# Substitutions in a nanobody against a Flavobacteriales nucleotidyltransferase domain-containing protein

The starting design is a nanobody (VHH) modelled against a nucleotidyltransferase domain-containing protein from Flavobacteriales. The structures and binding effects, however believable, are computed rather than measured.

Target sequence, possibly a single domain: MLKNLIAKDREGFKHLCETHEVASLHAFGSSVAGDFNESSDVDLIVDFKAKDPLRFGELMLALWDKLEGFFGRKVDLLTLRSVKNPVMLSEIDRTKLLVYDGSQAQVLV

Starting nanobody: QVQLQESGGGLVQPGGSLRLSCAASGSFIGVEDVGWYRQDPGKGRELVALIDIDGDPYYAGSVKGRFTISRDNAKNTVYLEMSSLKPEDTAVYYCNAFLTLYDGKLRPFWGQGTQVTVSS

The two are predicted to dock like this:
């Protein structure tokens, strides 16, 4: 379960999101489903507090690297703007789960 | 399966110009945001220019007015035209591109870097 991976170092996950100015982080798809296993990629959707596109781009790449380090596996890190596939958009809407709320600096799983 | 190939670096005198290219090839649906980073020895990479999927450019203050980023979507290529080059622009320049793959997922890719040296 994705929540168990976060629970192994809950404060480290919180710090990682705080230091990268994360406004929200959601999990979706197989990362929320019951068939999540050791070989599963971690599927995440991020929004940042920063609205400057250069800062946003820097935070996106830095966070992506750190999340792969945290989870010890591949992370698919998306924004809603970057998703073009309507089947994937529907899956995201159906399955997305908020895991970090930047307005409260709070891990929610 | 996916490659980003940078070209156009070299040695140039102060006040000179260079044009960098970043060409994406391989198995992908499309090219999204593309950024140019530069790296001084012993330092982290600095994002100096970004062009988004809509073609809107963004620049760091240190290069605004001297560098121009543009894209040719038909060739899957992004350009950085650098003018009025200064010794401070000396760095390895890296292309970073977000590509939408056939599974519908977006992934970042880096080029291998191209050296720009501004010296008299």
């Amino acid at each position: 379960m994705l929540k168990n991976l976060i629970a192994k170092d809950r404060e480290g996950f919180k710090h990682l999101c705080e230091t990268h100015e994360v406004a929200s982080l959601h999990a979706f798809g197989s990362s929320v489903a019951g068939d999540f296993n050791e070989s599963s990629d971690v599927d995440l959707i991020v929004d940042f507090k920063a609205k400057d596109p250069l800062r946003f781009g820097e935070l996106m790449l830095a966070l992506w690297d750190k999340l792969e380090g945290f989870f010890g596996r591949k992370v698919d890190l998306l924004t809603l703007r970057s998703v073009k596939n309507p089947v994937m958009l529907s899956e995201i809407d159906r399955t997305k789960l908020l895991v970090y709320d930047g307005s409260q600096a709070q891990v929610l799983v | 399966q996916v490659q980003l190939q940078e070209s156009g670096g070299g040695l140039v005198q102060p006040g000179g110009s260079l044009r960098l290219s970043c060409a994406a090839s391989g198995s992908f649906i499309g090219v999204e945001d593309v950024g140019w980073y530069r790296q001084d020895p012993g330092k982290g990479r600095e994002l100096v220019a970004l062009i988004d999927i809509d073609g809107d450019p963004y620049y760091a203050g240190s290069v605004k007015g001297r560098f121009t980023i543009s894209r040719d979507n038909a060739k899957n290529t992004v350009y950085l035209e650098m003018s009025s080059l200064k010794p401070e622009d000396t760095a390895v320049y890296y292309c970073n591109a977000f590509l939408t793959l056939y599974d519908g997922k977006l992934r970042p890719f880096w080029g291998q870097g191209t050296q720009v040296t501004v010296s008299s």

Numbering is sequential along each chain, not by an antibody scheme. The nanobody lies against a largely nonpolar helical face of the target. Its framework Leu47 meets target Leu54 and Glu58, while CDR2 Leu50 and Tyr58 cover target Pro53, with Tyr58 also reaching Leu54. Framework Tyr37 and Trp110 and CDR3 Asn96, Phe98 and Pro108 surround target Leu61. Phe98 extends to target Met60 and Trp64, and Pro108 to Trp64.

Salt bridges join binder Asp33 to target Arg81, binder Lys105 to target Asp43 and Asp76, and binder Arg107 to target Asp76. Each variant is built on the template, the best design up to that point, and compared with it.

## 1. L50Y/P108I

The L50Y/P108I variant looks, in prediction, like a worse binder than the template. Binder Leu50 rests against target Pro53, and Pro108 against target Leu61 and Trp64. The variant cannot be placed reliably, so its contacts are unknown. Tyrosine may be too bulky, or isoleucine may release a CDR3 bend that proline holds.

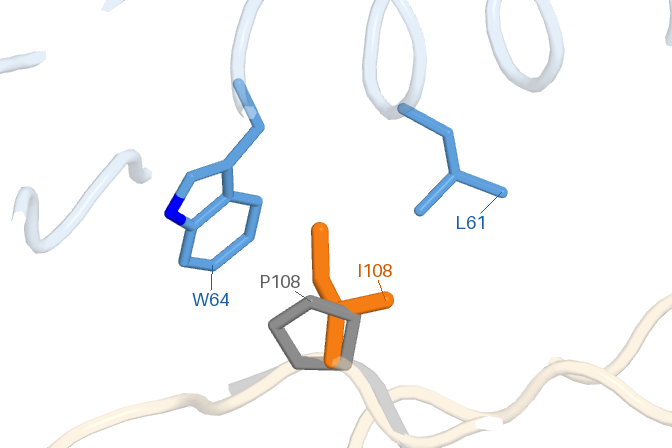
P108I, laid onto the template's pose, beside target Leu61 and Trp64, with the old side chain gray, the new one orange and target residues blue. Dashes in these pictures mark polar contacts in a single prediction; the description keeps to bonds found in a majority of the models.

## 2. D33S/K105F

Introduced into the template, D33S/K105F produces a predicted loss in binding. Binder Asp33 pairs with target Arg81, and Lys105 with target Asp43 and Asp76. Neither replacement can form a salt bridge, and phenylalanine is a poor chemical match for carboxylates. With the variant's position uncertain, either could be responsible.

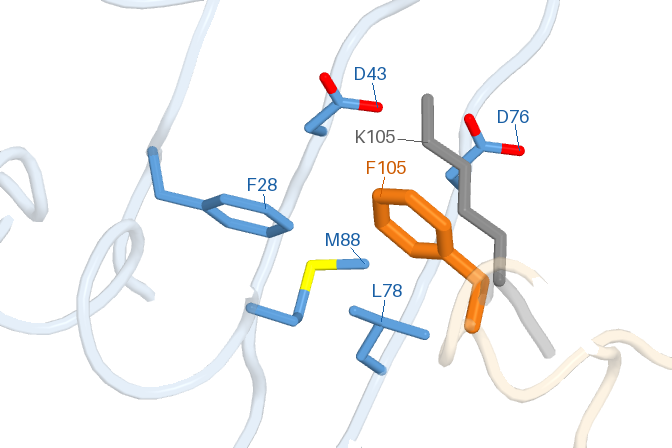
K105F with target Asp43, Asp76, Leu78 and Met88.

## 3. I53D/N96V

The I53D/N96V variant is computed to bind about as strongly as the template, which is retained. In CDR2, Ile53 only grazes target Arg81 and Lys84, whereas aspartate forms a salt bridge with Lys84. Binder Val96 touches target Leu61 as asparagine does, but binder Tyr37 and Pro108 lose their packing against that leucine. The gain and losses may cancel.

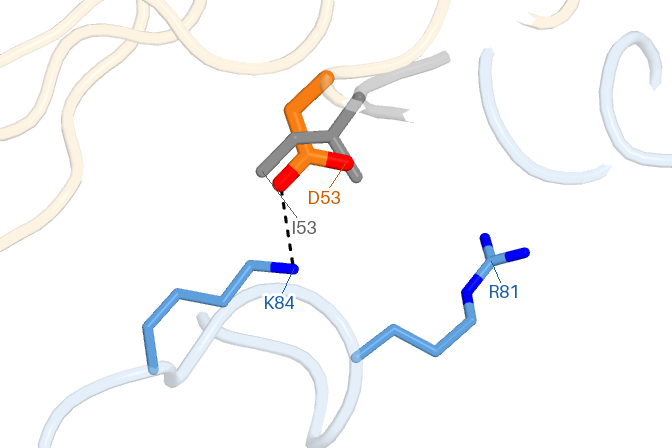
I53D with target Arg81 and Lys84.

## 4. D33S/Y58K

It would seem that D33S/Y58K leaves predicted affinity lower. Serine again removes the binder charge facing target Arg81. Lysine replaces the CDR2 ring covering target Pro53 and Leu54, a nonpolar patch with little to offer a charged group. That mismatch is only an inference, since no dependable model of the complex emerges.

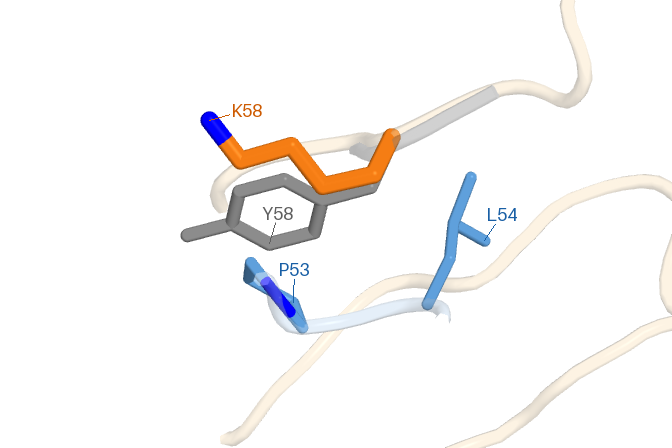
Y58K with target Pro53 and Leu54.

## 5. Y58K/P108K

With Y58K/P108K, the binder's modelled hold on the target loosens. Both lysines replace rings lying on the nonpolar helical face: binder Tyr58 at target Pro53 and Leu54, and binder Pro108 at target Leu61 and Trp64. The new arrangement is unresolved, but burying charge there would probably be costly.

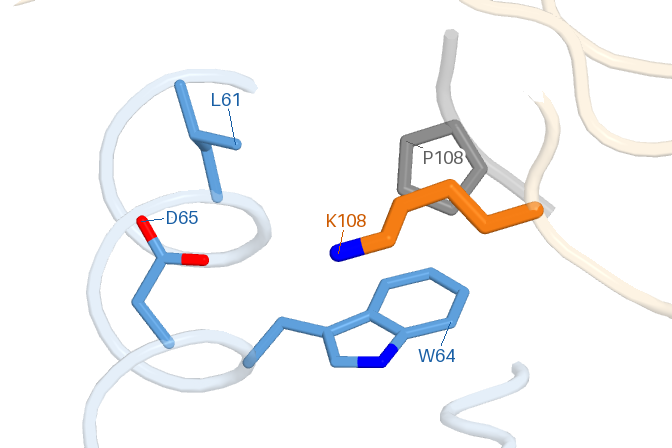
P108K with target Leu61, Trp64 and Asp65.

## 6. D52G/R107L

D52G/R107L appears detrimental to predicted binding. Binder Asp52 only brushes target Arg81, while Arg107 pairs with target Asp76 and sits near the like-charged Lys74. Leucine would relieve that repulsion but forfeit the salt bridge, and glycine may slacken CDR2. No reliable placement is available to distinguish these effects.

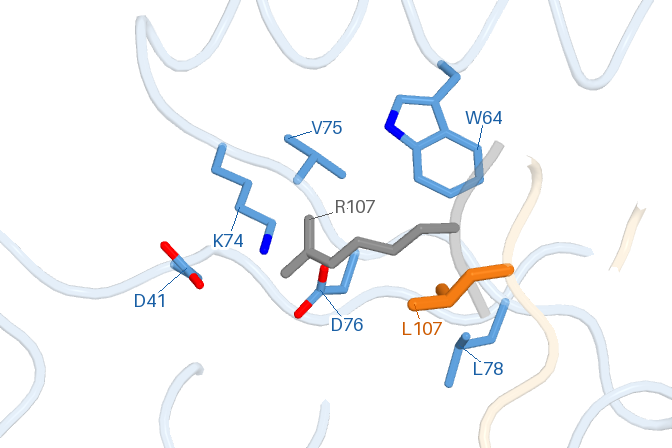
R107L with target Asp41, Trp64, Lys74 and Asp76.

## 7. E32N/V34D/D103P

The E32N/V34D/D103P variant looks, in prediction, like neither a better nor a worse binder than the template. Binder Glu32 only skims target Lys84, and Val34 and Asp103 make no lasting contact, so there may be little to lose. The variant's placement is uncertain, however, making this weak evidence of tolerance. The template is kept.

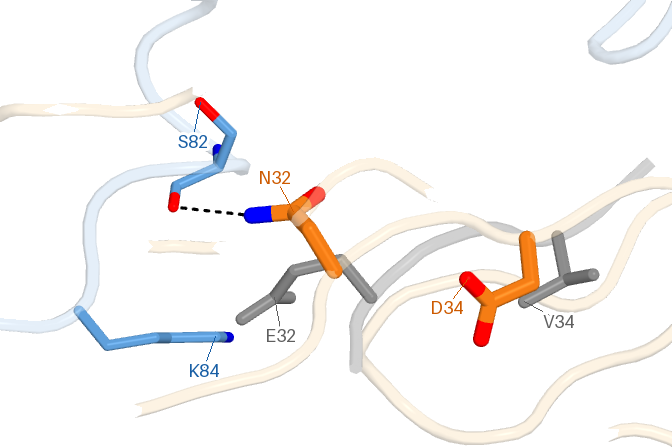
E32N/V34D with target Ser82 and Lys84.

## 8. L50Y/L106I

Introduced into the template, L50Y/L106I produces a computed loss in binding. CDR3 Leu106 has only light contact with target Trp64, Leu78 and Ser82, and isoleucine merely moves its branch point. The variant has no trustworthy bound structure. L50Y has now appeared in two losing variants, suggesting a poor fit at target Pro53, though it is never tested alone.

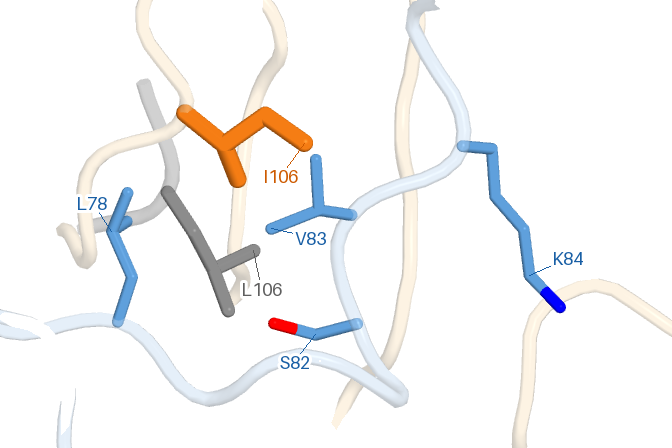
L106I with target Leu78, Ser82, Val83 and Lys84.

## 9. L50R/K105Q

The L50R/K105Q variant is expected to bind less strongly than the template. Arginine puts a long, charged side chain where binder Leu50 meets target Pro53. Glutamine at binder position 105 could hydrogen bond to target Asp43 and Asp76 but cannot balance their charge. Either could explain the loss, as the new contacts remain undetermined.

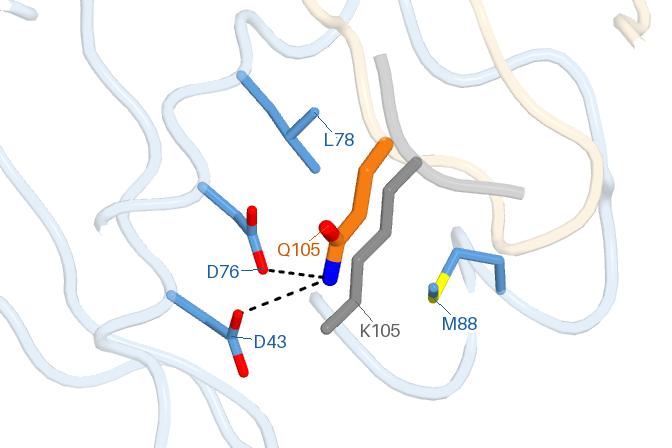
K105Q with target Asp43, Asp76, Leu78 and Met88.

## 10. G30R/Y59L

It would seem that G30R/Y59L leaves predicted affinity higher. CDR1 Gly30 has no persistent contact, while arginine just reaches target Lys84. In CDR2, Leu59 grazes target Leu54 much as tyrosine does. These marginal contacts do not explain the gain. Both substitutions are carried forward in the new template.

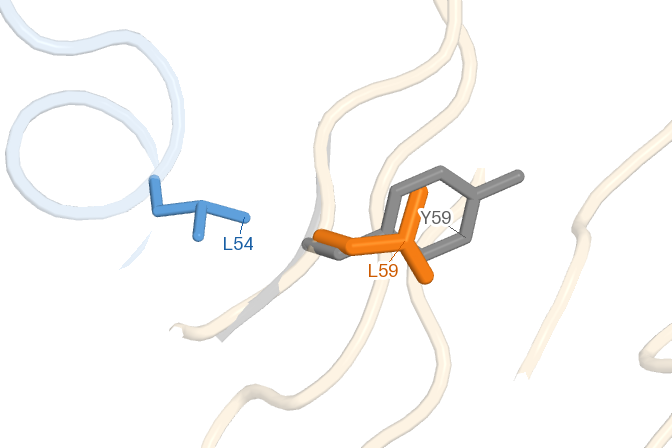
Y59L with target Leu54.

## 11. R107L/P108V

With R107L/P108V, the predicted hold on the target loosens sharply. In this template, binder Arg107 bridges to target Asp41 as well as Asp76 and lies against Lys74, while Pro108 still meets target Leu61 and Trp64. The variant cannot be positioned with confidence. Losing a charged anchor and the adjacent rigid residue together may unseat CDR3.

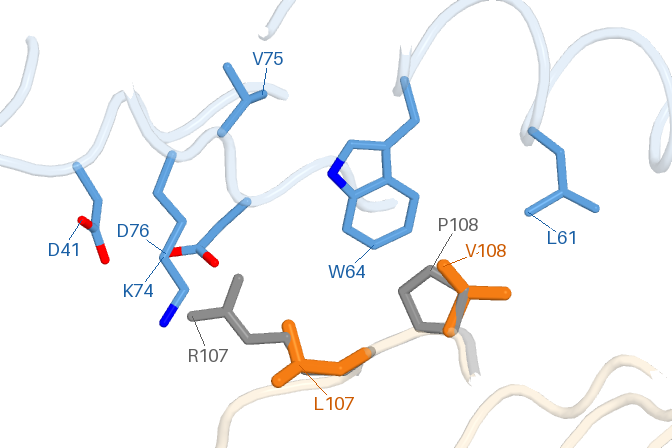
R107L/P108V, laid onto the template's pose, with target Asp41, Leu61, Trp64, Lys74 and Asp76.

## 12. L59V/N96S/R107G

L59V/N96S/R107G appears highly detrimental to computed binding. All three binder side chains shrink: Leu59 at the edge of target Leu54, Asn96 against target Leu61, and Arg107 at target Asp41 and Asp76. The resulting complex is uncertain. Glycine is a plausible cause, removing salt bridges while making CDR3 more flexible, but its effect is not isolated.

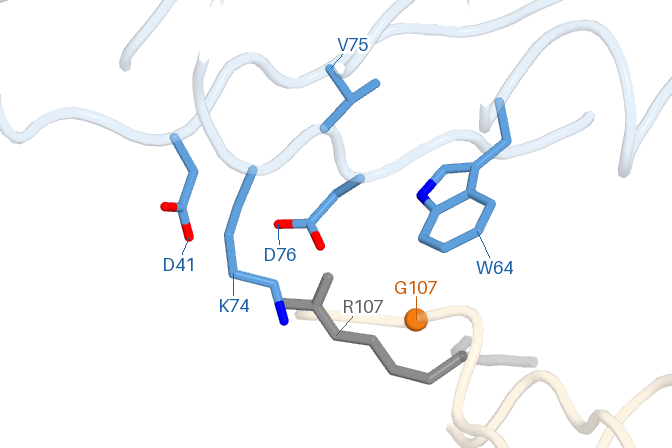
R107G with target Asp41, Trp64, Lys74 and Asp76.

## 13. L59W/K105F/P108Y

The L59W/K105F/P108Y variant looks, in prediction, like a far worse binder than the template. Aromatic rings replace binder Leu59 near target Leu54, Lys105 at target Asp76, and Pro108 against target Leu61 and Trp64. No convincing placement results. Phenylalanine cannot keep the salt bridge, and tyrosine may crowd a space that suits proline.

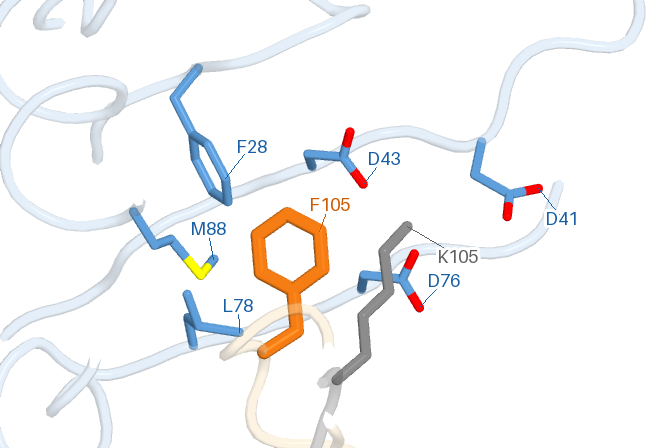
K105F with target Asp41, Asp43, Asp76 and Leu78.

## 14. L50A/R107Q

Introduced into the template, L50A/R107Q produces a large predicted loss in binding. Alanine offers less surface to target Pro53 than binder Leu50 does. Glutamine keeps binder position 107 polar but cannot form salt bridges with target Asp41 and Asp76. Although the new contacts are unknown, the repeated losses with neutral residues here suggest that the charge matters.

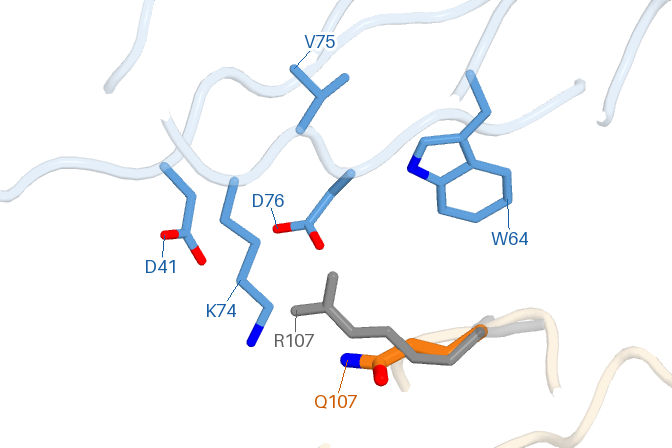
R107Q, laid onto the template's pose, with target Asp41, Trp64, Lys74 and Asp76.

## 15. I53L/F98W/L106Q

The I53L/F98W/L106Q variant is computed to bind much more strongly than the template, and replaces it. Binder Leu53 settles against target Lys84, where isoleucine has no steady contact. Binder Phe98 reaches target Met60 and Trp64 in the outgoing template, and the larger Trp98 also covers Leu61. Where Leu106 makes only glancing contacts, Gln106 lies against target Leu78, hydrogen bonds to the backbone of target Ser82, and uses its own backbone to bond to target Asp76.

Binder Asp33 and Lys105 lose their salt bridges to target Arg81 and Asp76, respectively, and binder Arg107 no longer has its charge close to target Lys74. Fuller packing and new hydrogen bonds probably outweigh the lost pairs, though no single substitution can be credited.

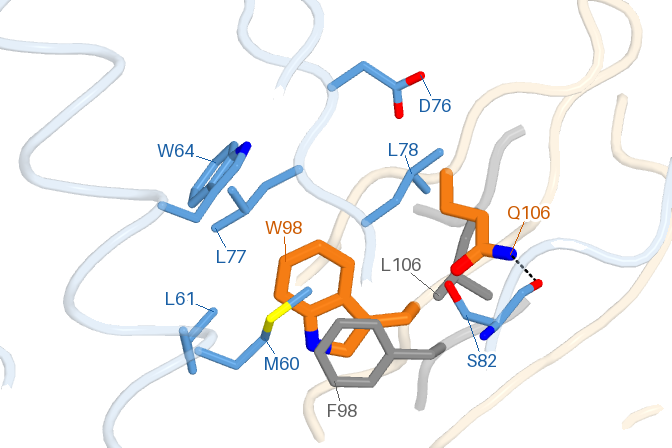
F98W/L106Q with target Met60, Leu61, Trp64, Asp76, Leu78 and Ser82.

## 16. L50G/L59K

It would seem that L50G/L59K leaves predicted affinity far lower. Binder Leu50 now only skims target Pro53 and Leu54, and Leu59 skims Leu54. Such light contacts do not account for the size of the loss, and the variant's position is unresolved. Glycine may undermine CDR2, or lysine may sit poorly beside the nonpolar patch.

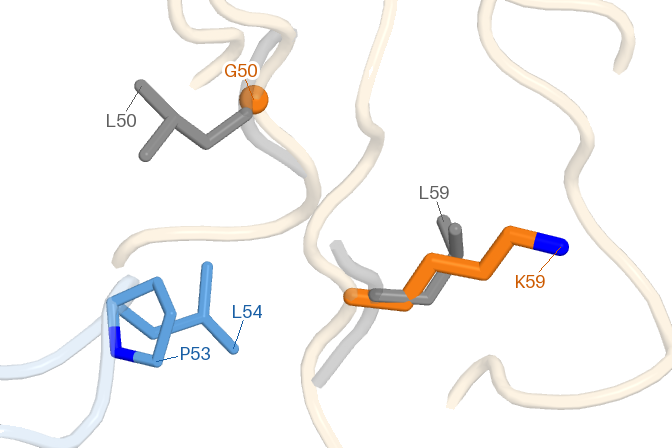
L50G/L59K, laid onto the template's pose, with target Pro53 and Leu54.

## 17. L53Y/Y58V/N96M

With L53Y/Y58V/N96M, the modelled hold on the target loosens. Binder Tyr53 fails to keep leucine's contact with target Lys84. Binder Val58 still meets target Pro53 and Leu54, and Met96 still meets target Leu61. The lost Lys84 packing may contribute, as may valine's smaller surface compared with a tyrosine ring.

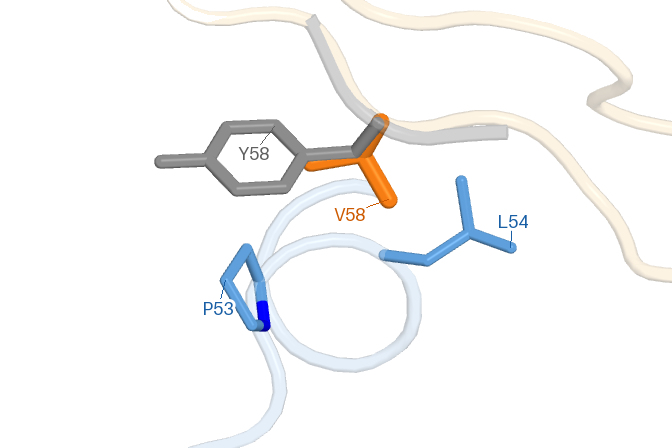
Y58V with target Pro53 and Leu54.

## 18. E32N/G104N

E32N/G104N appears highly beneficial to predicted binding, and the variant becomes the template. Binder position 32 makes no lasting contact before or after. CDR3 Gly104 grazes target Met88, and asparagine adds light contact with target Asp76 and Asn85. Nearby, binder Gln106 gains a hydrogen bond to target Ser82. Asparagine may settle CDR3, but these modest changes only partly explain the gain, and E32N may share in it.

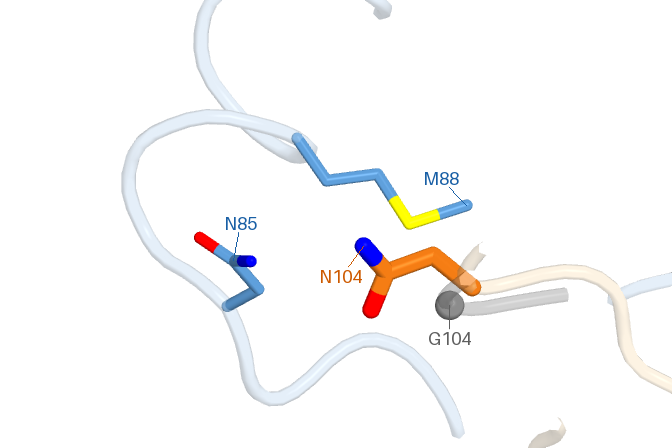
G104N with target Asn85 and Met88.

## 19. W98Q/K105Y

The W98Q/K105Y variant looks, in prediction, like a far worse binder than the template. Binder Trp98 spans target Met60, Leu61 and Trp64, while Lys105 now forms salt bridges with target Asp41 and Asp43 and lies against Asp76. The variant has no reliable bound structure. A polar amide facing the nonpolar helix and a neutral ring facing the acids are both likely mismatches.

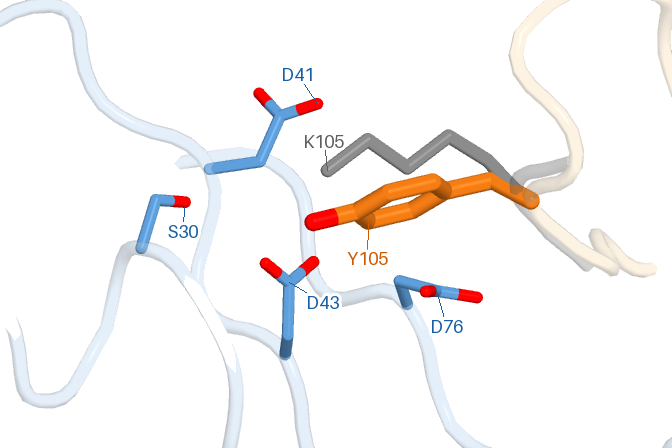
K105Y, laid onto the template's pose, with target Ser30, Asp41, Asp43 and Asp76.

## The resulting design and what the target favors

The best design is variant 18, which carries G30R/E32N/I53L/Y59L/F98W/G104N/L106Q. Its interface is modelled with confidence, and it is predicted to bind far better than the start.

Final sequence: QVQLQESGGGLVQPGGSLRLSCAASGSFIRVNDVGWYRQDPGKGRELVALIDLDGDPYLAGSVKGRFTISRDNAKNTVYLEMSSLKPEDTAVYYCNAWLTLYDNKQRPFWGQGTQVTVSS

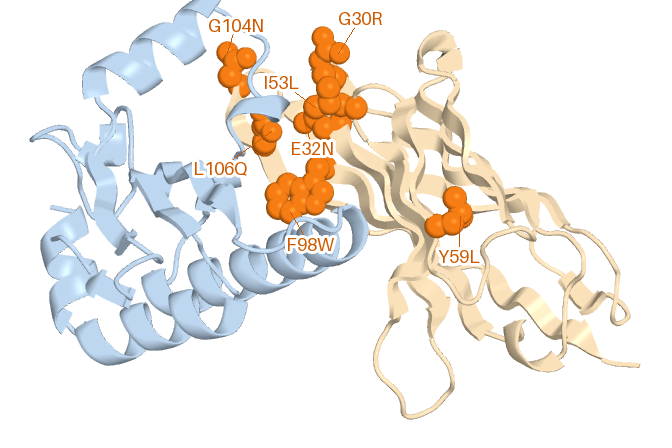
The whole final complex, with the target pale blue, the binder pale orange and side chains that differ from the start as orange spheres.

The predictions favor close, largely nonpolar coverage of the target helix from Pro53 to Trp64. Binder Trp98 and Pro108, supported by Tyr37, Asn96 and Trp110, cover the region around target Leu61. Binder Leu47, Leu50 and Tyr58 cover the Pro53 and Leu54 end.

At the target's acidic patch of Asp41, Asp43 and Asp76, the models favor positive side chains at binder positions 105 and 107. Between them, glutamine at 106 supplies hydrogen bonds to target Asp76 and Ser82 while resting on Leu78. Binder Leu53 and Arg30 lie against target Lys84. Target Arg81 ends up paired with binder Asp52 and Asp54, so the original Asp33 bridge seems dispensable.

Because every variant combines substitutions, these preferences remain inferences. The predictions argue against neutralizing binder Lys105 or Arg107, replacing Pro108, making position 50 much larger or smaller, giving up the aromatic rings at 58 and 98, or placing charge against the target's nonpolar helical face.